The target was an HTH iclR-type domain-containing protein.

Target sequence: MGRSSLLHRPGTQTPGAEMSARKAGRHGADLAIDNRQLVWTALRKGHDDGRDWLTLDAIVAETGVMRKTATDYLRALVAGGYAEEQEHEKGTIGAFRMTRDGGVHAPRIRKDGSPVTQGAATLNLWRSMRGLRKFSVIDLVAHSNTPAVEVSEATAQTYCSMLLATGYLRVVQKAAPVYGRKAIYRLIRDDGPKPPMIQRVKQVFDPNTGKVYRKEGM

Starting minibinder sequence: MTPEERIEHILNILESYLKTNDEVNIDDYVEHRLDNYVPDFSPEDKAELERRMRALHDEYQRRRAAQ

Folding the sequences together gives this model.
Amino acid sequence: MGRSSLLHRPGTQTPGAEMSARKAGRHGADLAIDNRQLVWTALRKGHDDGRDWLTLDAIVAETGVMRKTATDYLRALVAGGYAEEQEHEKGTIGAFRMTRDGGVHAPRIRKDGSPVTQGAATLNLWRSMRGLRKFSVIDLVAHSNTPAVEVSEATAQTYCSMLLATGYLRVVQKAAPVYGRKAIYRLIRDDGPKPPMIQRVKQVFDPNTGKVYRKEGM
Amino acid sequence: MTPEERIEHILNILESYLKTNDEVNIDDYVEHRLDNYVPDFSPEDKAELERRMRALHDEYQRRRAAQ
Repeated sequence: MGRSSLLHRPGTQTPGAEMSARKAGRHGADLAIDNRQLVWTALRKGHDDGRDWLTLDAIVAETGVMRKTATDYLRALVAGGYAEEQEHEKGTIGAFRMTRDGGVHAPRIRKDGSPVTQGAATLNLWRSMRGLRKFSVIDLVAHSNTPAVEVSEATAQTYCSMLLATGYLRVVQKAAPVYGRKAIYRLIRDDGPKPPMIQRVKQVFDPNTGKVYRKEGM
Repeated sequence: MTPEERIEHILNILESYLKTNDEVNIDDYVEHRLDNYVPDFSPEDKAELERRMRALHDEYQRRRAAQ
């Protein structure tokens, strides 16, 4: 009966200005990626430590991620087969455990559990190019695949072809499949850590006139 | 996998490439691996992985200079 009044003294409440200002600044650039990694790392650590179930409270306490953000990602992981939510009462949140170790990087997944591979594979490919400098498609695949992000040979080849056509790469060895020789590329233009991205634009072609029209300001 | 096993795996991939390629930008490569593959490593394990990646790169540079 006296414990709550001793723990909750009115008028001594600390202003929350330092917490809100700092967290808002950190979350403005890429909130979803940073928070997902924190939650995933906590889940993996619990699994590696032999703990069966982690409550949401334990995950929030360890990571500092807001409850809604952590819950959304954890349930996406369940939908994707990476985790399991313990049976719980309707309207409550169960505990979680890892069921599939997708590796050290947080899986990028949609709410329905399907993988988000566009952009993630491109980022990994670009980073491999910057580190390797000279590479085949097979080199890129080997150095771009992570437990969280699968990169196919087709995706790597398409990105190489695009960057070659746009002046980021040069061919330094042509392919000769008859002799088992693979194409080798060199990165010759590196404007920074953000990957060059394929963009698609819409336009209207009129075959009666042969003219192309685009919406102004696009 | 243990931290040591994961380090060995990464080093094996890098070594396979270094056998035939001398253009690696080791600073960018190390940054990539530390940031994306092992964000959950302790500072000690990250430092060990970096040390070993750089040592491996230095070894292959020495081998090529001897040819």

All structures and binding outcomes here were computed predictions, not measurements.

## Mutant 1: Asp40 to Glu

Binder Asp40 sat in a loop and only grazed target Arg44. Per the model, Asp40 to Glu probably left recognition of the target intact. The longer acid found no lasting partner, suggesting a peripheral position. The starting design remained the parent sequence, the running best.

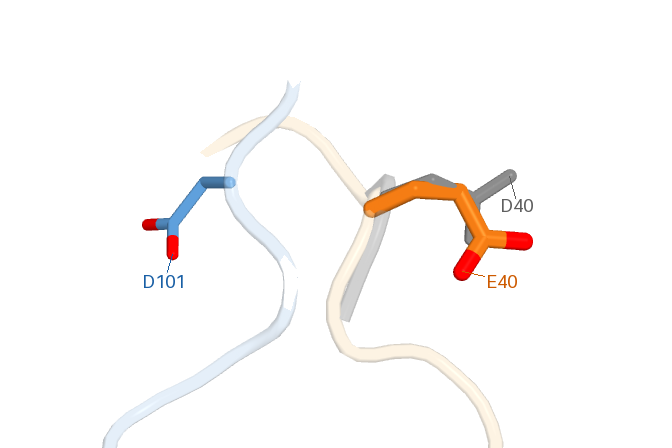
Binder Asp40 to Glu with target Asp101, the old binder overlaid on the new pose (old side chain gray, new one orange, target residues blue). In every panel, a dashed line is a polar contact in that particular model; some don't hold up in repeat predictions, and the text doesn't count them.

## Mutant 2: Asp40 to Asn

This mutation removed the charge from the same binder residue, at the edge of target Arg44. The variant's predicted grip neither tightened nor loosened, so Asp40 stayed. Asn40 brushed target Arg100 and Asp101, and binder Asp28 met target Arg130. Charge at position 40 apparently mattered little.

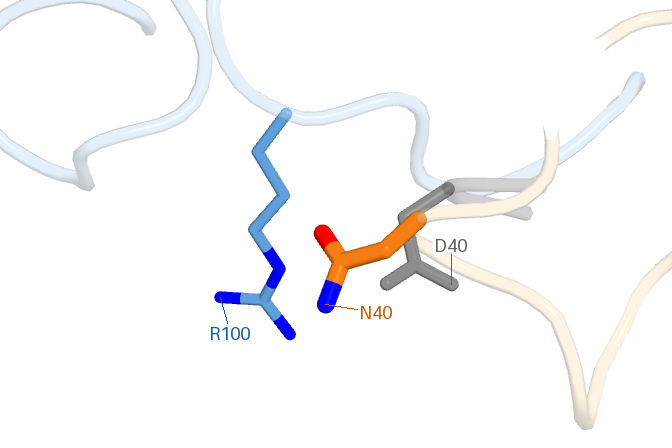
Binder Asp40 to Asn with target Arg100, the old binder overlaid on the new pose.

## Mutant 3: Glu23 to Gln

Binder loop residue Glu23 lay against target Lys134 and formed salt bridges with it and Arg186. I'd call Glu23 to Gln a predicted loser for binding the target, and it was dropped. The mutant could not be placed reliably, leaving its contacts unknown. Gln has nearly the shape of Glu, so the missing charge was the likely cause.

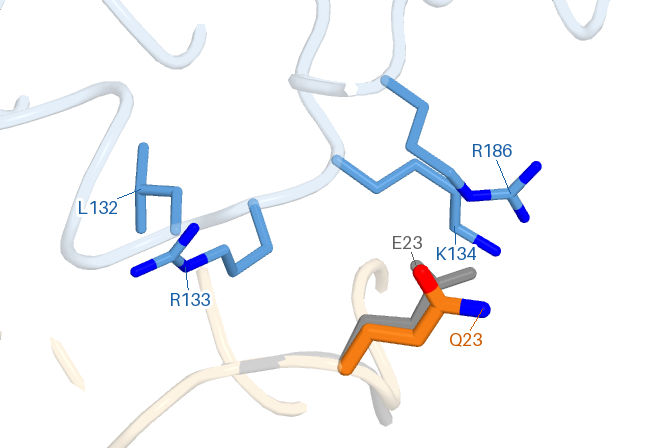
Binder Glu23 to Gln, overlaid on the earlier pose, with target Lys134 and Arg186.

## Mutant 4: Tyr17 to Phe

Tyr17, in the binder's first helix, rested on target Leu132, Asp139 and His143 and hydrogen-bonded to the Lys134 backbone. With Tyr17 to Phe, the modelled association seemed to deteriorate, and Tyr17 was kept. No dependable bound arrangement emerged. Since Phe lacks only the hydroxyl, that backbone bond probably helped anchor the binder.

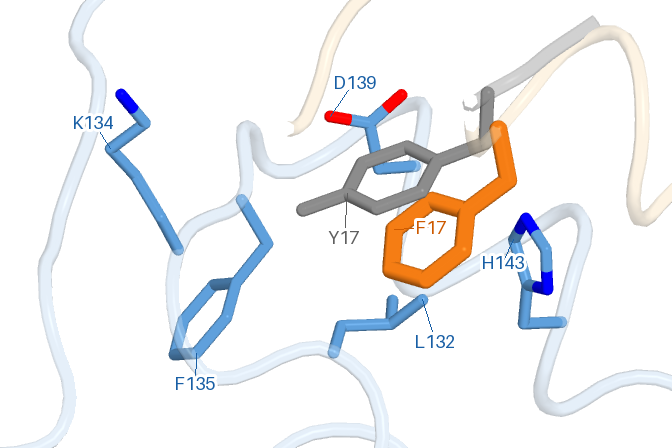
Binder Tyr17 to Phe, overlaid on the earlier pose, with target Leu132, Lys134, Asp139 and His143.

## Mutant 5: His32 to Phe

His32, in the binder's second helix, leaned on target Arg127. When introduced into this binder, His32 to Phe greatly improved predicted binding, and the mutant became the parent sequence.

The pose shifted, and Phe32 nestled among target Asn124, Arg127, His143, Ser144 and Thr146. Binder Glu23 and Asp28 settled against target Arg186 and Arg130, respectively, and binder Glu31 formed a salt bridge with target Arg127. Target His143 lost its contact with binder Ile13 and its hydrogen bond with binder Tyr29, while binder Asn36 lost its hydrogen bond to target Arg127. A nonpolar ring probably filled this pocket well enough to outweigh those losses.

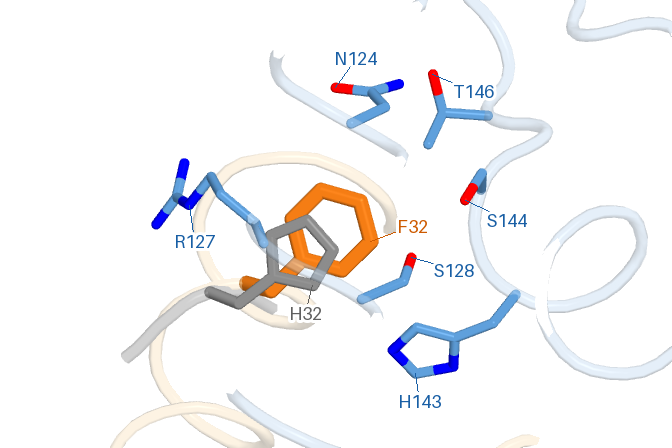
Binder His32 to Phe with target Asn124, Arg127, His143, Ser144 and Thr146.

## Mutant 6: Tyr37 to Glu

Tyr37, also in the binder's second helix, contacted target Thr146 and hydrogen-bonded to the backbone of His143 and Asn145. Per the model, Tyr37 to Glu probably impaired recognition of the target, and it was discarded. Glu37 merely skimmed target Pro147, and binder Arg33 moved its hydrogen bond from the side chain of target His143 to its backbone. Losing the ring's packing and backbone bonds likely explained the decline.

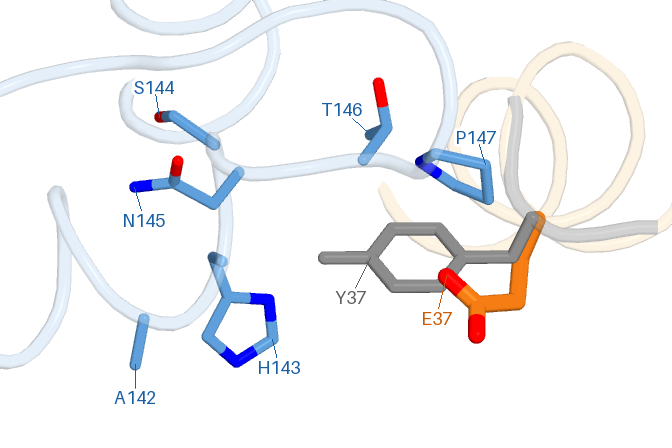
Binder Tyr37 to Glu with target His143, Asn145, Thr146 and Pro147.

## Mutant 7: Phe32 to Tyr

This mutation added a hydroxyl to the binder ring lying among target Asn124, Arg127, His143, Ser144 and Thr146. The variant's computed grip loosened sharply, so Phe32 stayed. Tyr32 still touched target Asn124, Arg127 and His143 and hydrogen-bonded to the His143 and Ser144 backbone, but lost Thr146. Binder Tyr17 gained contact with target His143. The new bonds perhaps failed to repay the cost of taking a hydroxyl out of water and into a snug site.

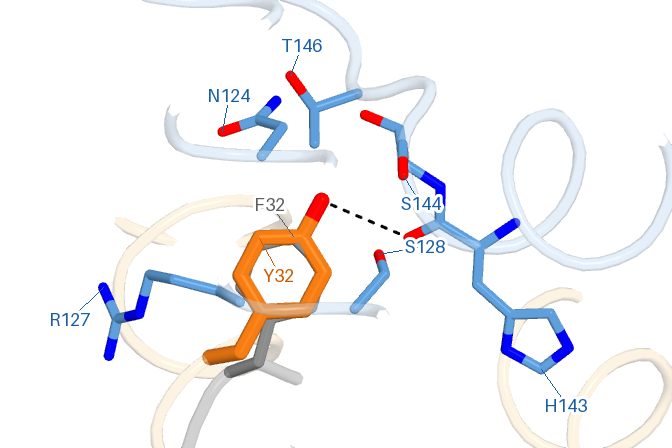
Binder Phe32 to Tyr with target Asn124, Arg127, His143, Ser144 and Thr146.

## Mutant 8: Asn36 to Ala

Asn36, in the binder's second helix, rested against target Thr146. I'd call Asn36 to Ala a predicted winner for binding the target, and it joined Phe32 in the parent sequence. Ala36 kept the same contact, binder Phe32 reached target Ser128, and binder Glu31 lost its salt bridge with target Arg127. Alanine favors helices more than asparagine does, so it may have steadied this segment or given the neighboring ring room to settle.

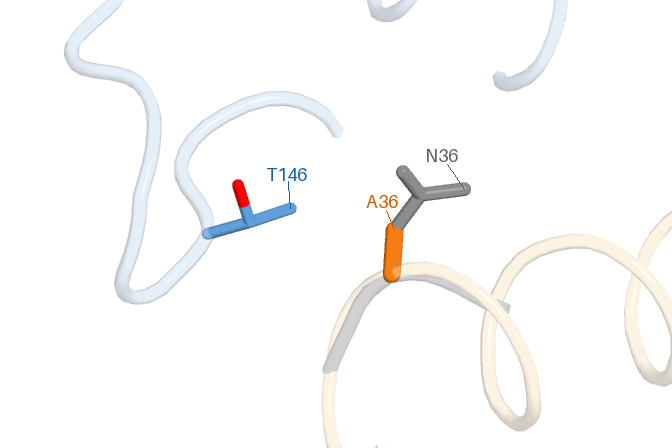
Binder Asn36 to Ala with target Thr146, the old binder overlaid on the new pose.

## Mutant 9: Glu23 to Asp

This mutation shortened the binder acid that lay along target Lys134 and paired with both Lys134 and Arg186. With Glu23 to Asp, the predicted association seemed to deteriorate, and the parent sequence stood. Asp23 retained only the salt bridge to target Arg186. Charge alone appeared insufficient without the reach to engage the lysine too.

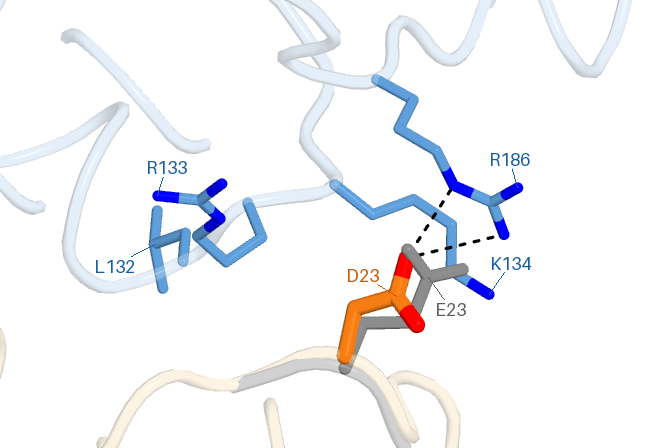
Binder Glu23 to Asp with target Lys134 and Arg186.

## Mutant 10: Glu23 to Val

Here a branched, nonpolar side chain replaced the binder's link to target Lys134 and Arg186. Once introduced, Glu23 to Val impaired modelled binding, and it was not kept. Val23 touched target Arg133 but could form no salt bridges. Binder Asn21 also lost its packing against target Lys134 and its hydrogen bonds to the Leu132 and Lys134 backbone, suggesting that the acid helped position the surrounding loop.

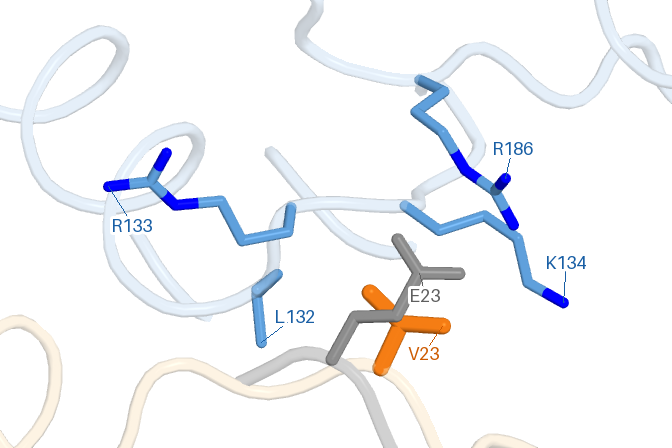
Binder Glu23 to Val with target Leu132, Arg133, Lys134 and Arg186.

## Mutant 11: Phe32 to Asn

In the parent sequence, binder Phe32 contacted target Asn124, Arg127, Ser128 and Thr146. Per the model, Phe32 to Asn probably impaired recognition of the target severely, and Phe32 was retained. Asn32 made only glancing contact with target Arg127, Ser128 and His143, and binder Asp35 no longer lay against target Arg127. The small polar amide presumably left the pocket underfilled.

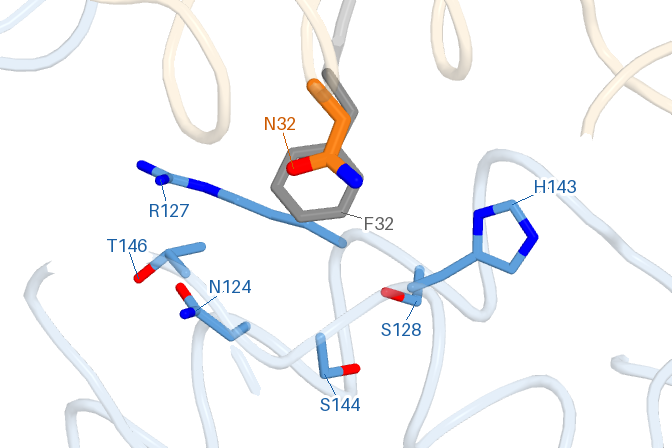
Binder Phe32 to Asn with target Asn124, Arg127, Ser128, His143 and Thr146.

## Mutant 12: Tyr37 to His

By this stage, binder Tyr37 touched target Thr146 without its earlier backbone hydrogen bonds. The predicted grip of the Tyr37 to His variant tightened, and it became the parent sequence. His37 lay against target His143 and Thr146 and hydrogen-bonded to the His143 backbone. The smaller ring probably fitted well enough to combine packing with a hydrogen bond, neither of which Glu had supplied.

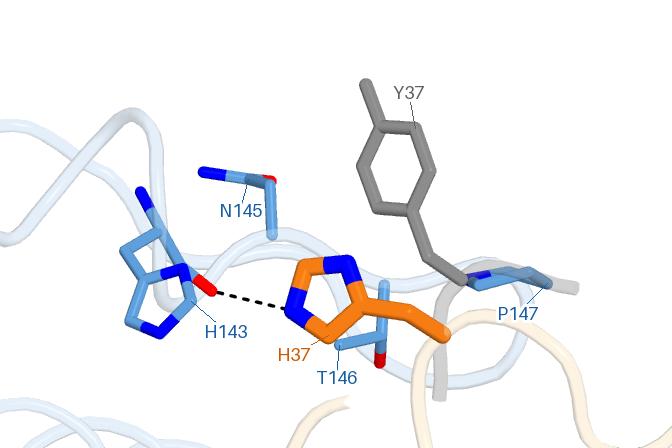
Binder Tyr37 to His with target His143, Asn145, Thr146 and Pro147.

## Mutant 13: Phe32 to Tyr

With Ala36 and His37 in place, binder Phe32 touched target Asn124, Arg127, Ser128, His143 and Thr146. I'd call Phe32 to Tyr a predicted loser in this background too, though by less than before, and the parent sequence was unchanged. Tyr32 hydrogen-bonded to the target His143 backbone, but both it and binder Ala36 lost contact with target Thr146. The hydroxyl again seemed to disturb the fit.

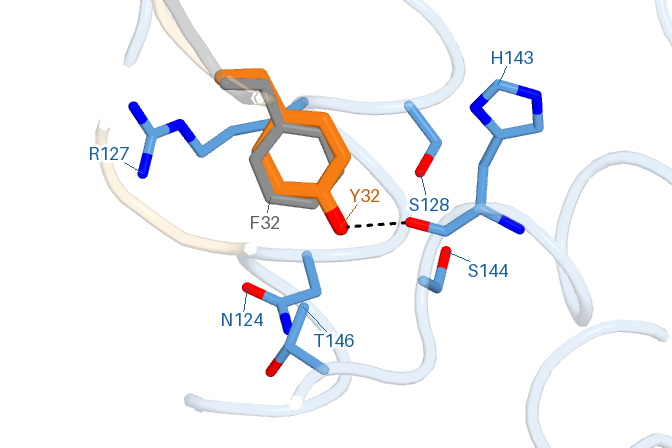
Binder Phe32 to Tyr with target Asn124, Arg127, Ser128, His143 and Thr146.

## Mutant 14: Asp28 to Tyr

Asp28, in the binder's second helix, leaned on target Arg130 and sat near the similarly charged target Asp190. With Asp28 to Tyr, the computed association seemed to hold, and Asp28 stayed. Tyr28 kept the contact with target Arg130 and added a hydrogen bond to it. The contacts did not explain why this bond and the removal of a like charge brought no gain.

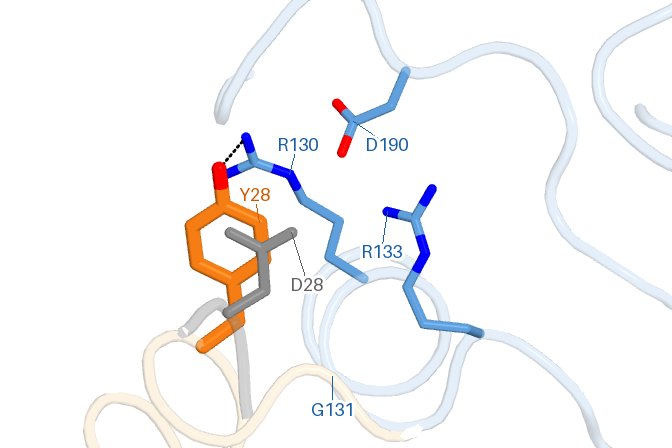
Binder Asp28 to Tyr with target Arg130, Gly131, Arg133 and Asp190.

## Mutant 15: Asp28 to Val

This mutation replaced the same binder acid, beside target Arg130 and Asp190, with a small nonpolar group. In this binder, Asp28 to Val had no appreciable effect on predicted binding and was not carried forward. Val28 sat against target Arg130 and Gly131. With acidic, aromatic and aliphatic residues faring alike, the position appeared tolerant.

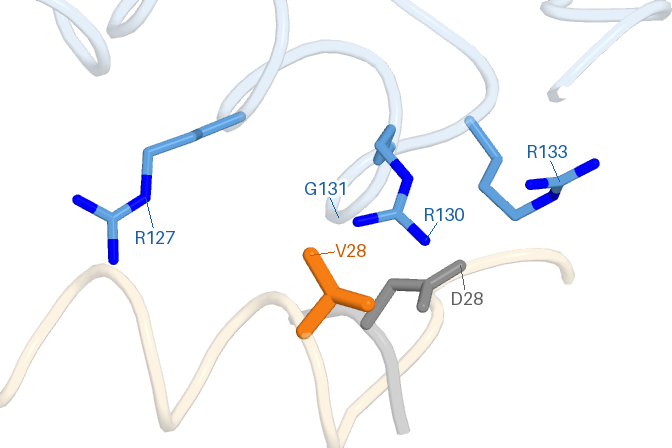
Binder Asp28 to Val with target Arg127, Arg130, Gly131 and Arg133.

## Final design

The best design carried His32 to Phe, Asn36 to Ala and Tyr37 to His. It was predicted to bind far better than the start, with a confidently modelled interface.

Final sequence: MTPEERIEHILNILESYLKTNDEVNIDDYVEFRLDAHVPDFSPEDKAELERRMRALHDEYQRRRAAQ

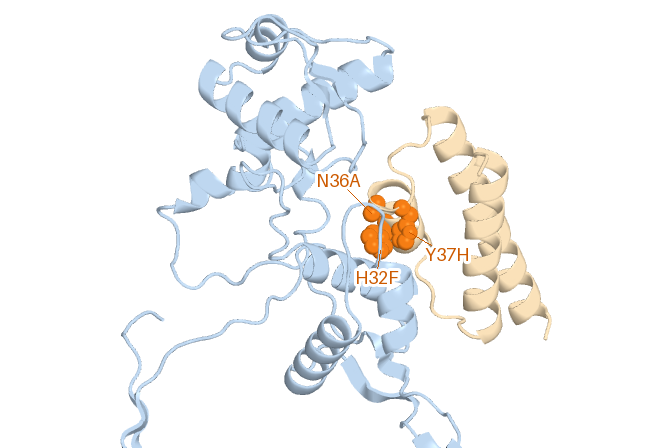
The whole final complex, with the target pale blue, the binder pale orange and side chains that differ from the start as orange spheres.

On the binder's second helix, the predictions favored a nonpolar ring at position 32, seated among target Asn124, Arg127, Ser128, His143 and Thr146. Beside it, they preferred a small, helix-forming Ala36 against target Thr146 and a compact His37 ring hydrogen-bonded to the target His143 backbone. Elsewhere, they favored keeping the hydroxyl of binder Tyr17 for the target Lys134 backbone, and both the charge and length of binder Glu23 for target Lys134 and Arg186. Binder Asn21 and Asn25 added hydrogen bonds to the target backbone, and binder Asp35 paired with target Arg127, though none of these was varied.

Binder positions 28 and 40 tolerated the substitutions tried. The predictions argued against a polar or hydroxyl-bearing side chain at binder position 32, a shorter or neutral one at 23, Phe at 17 and Glu at 37.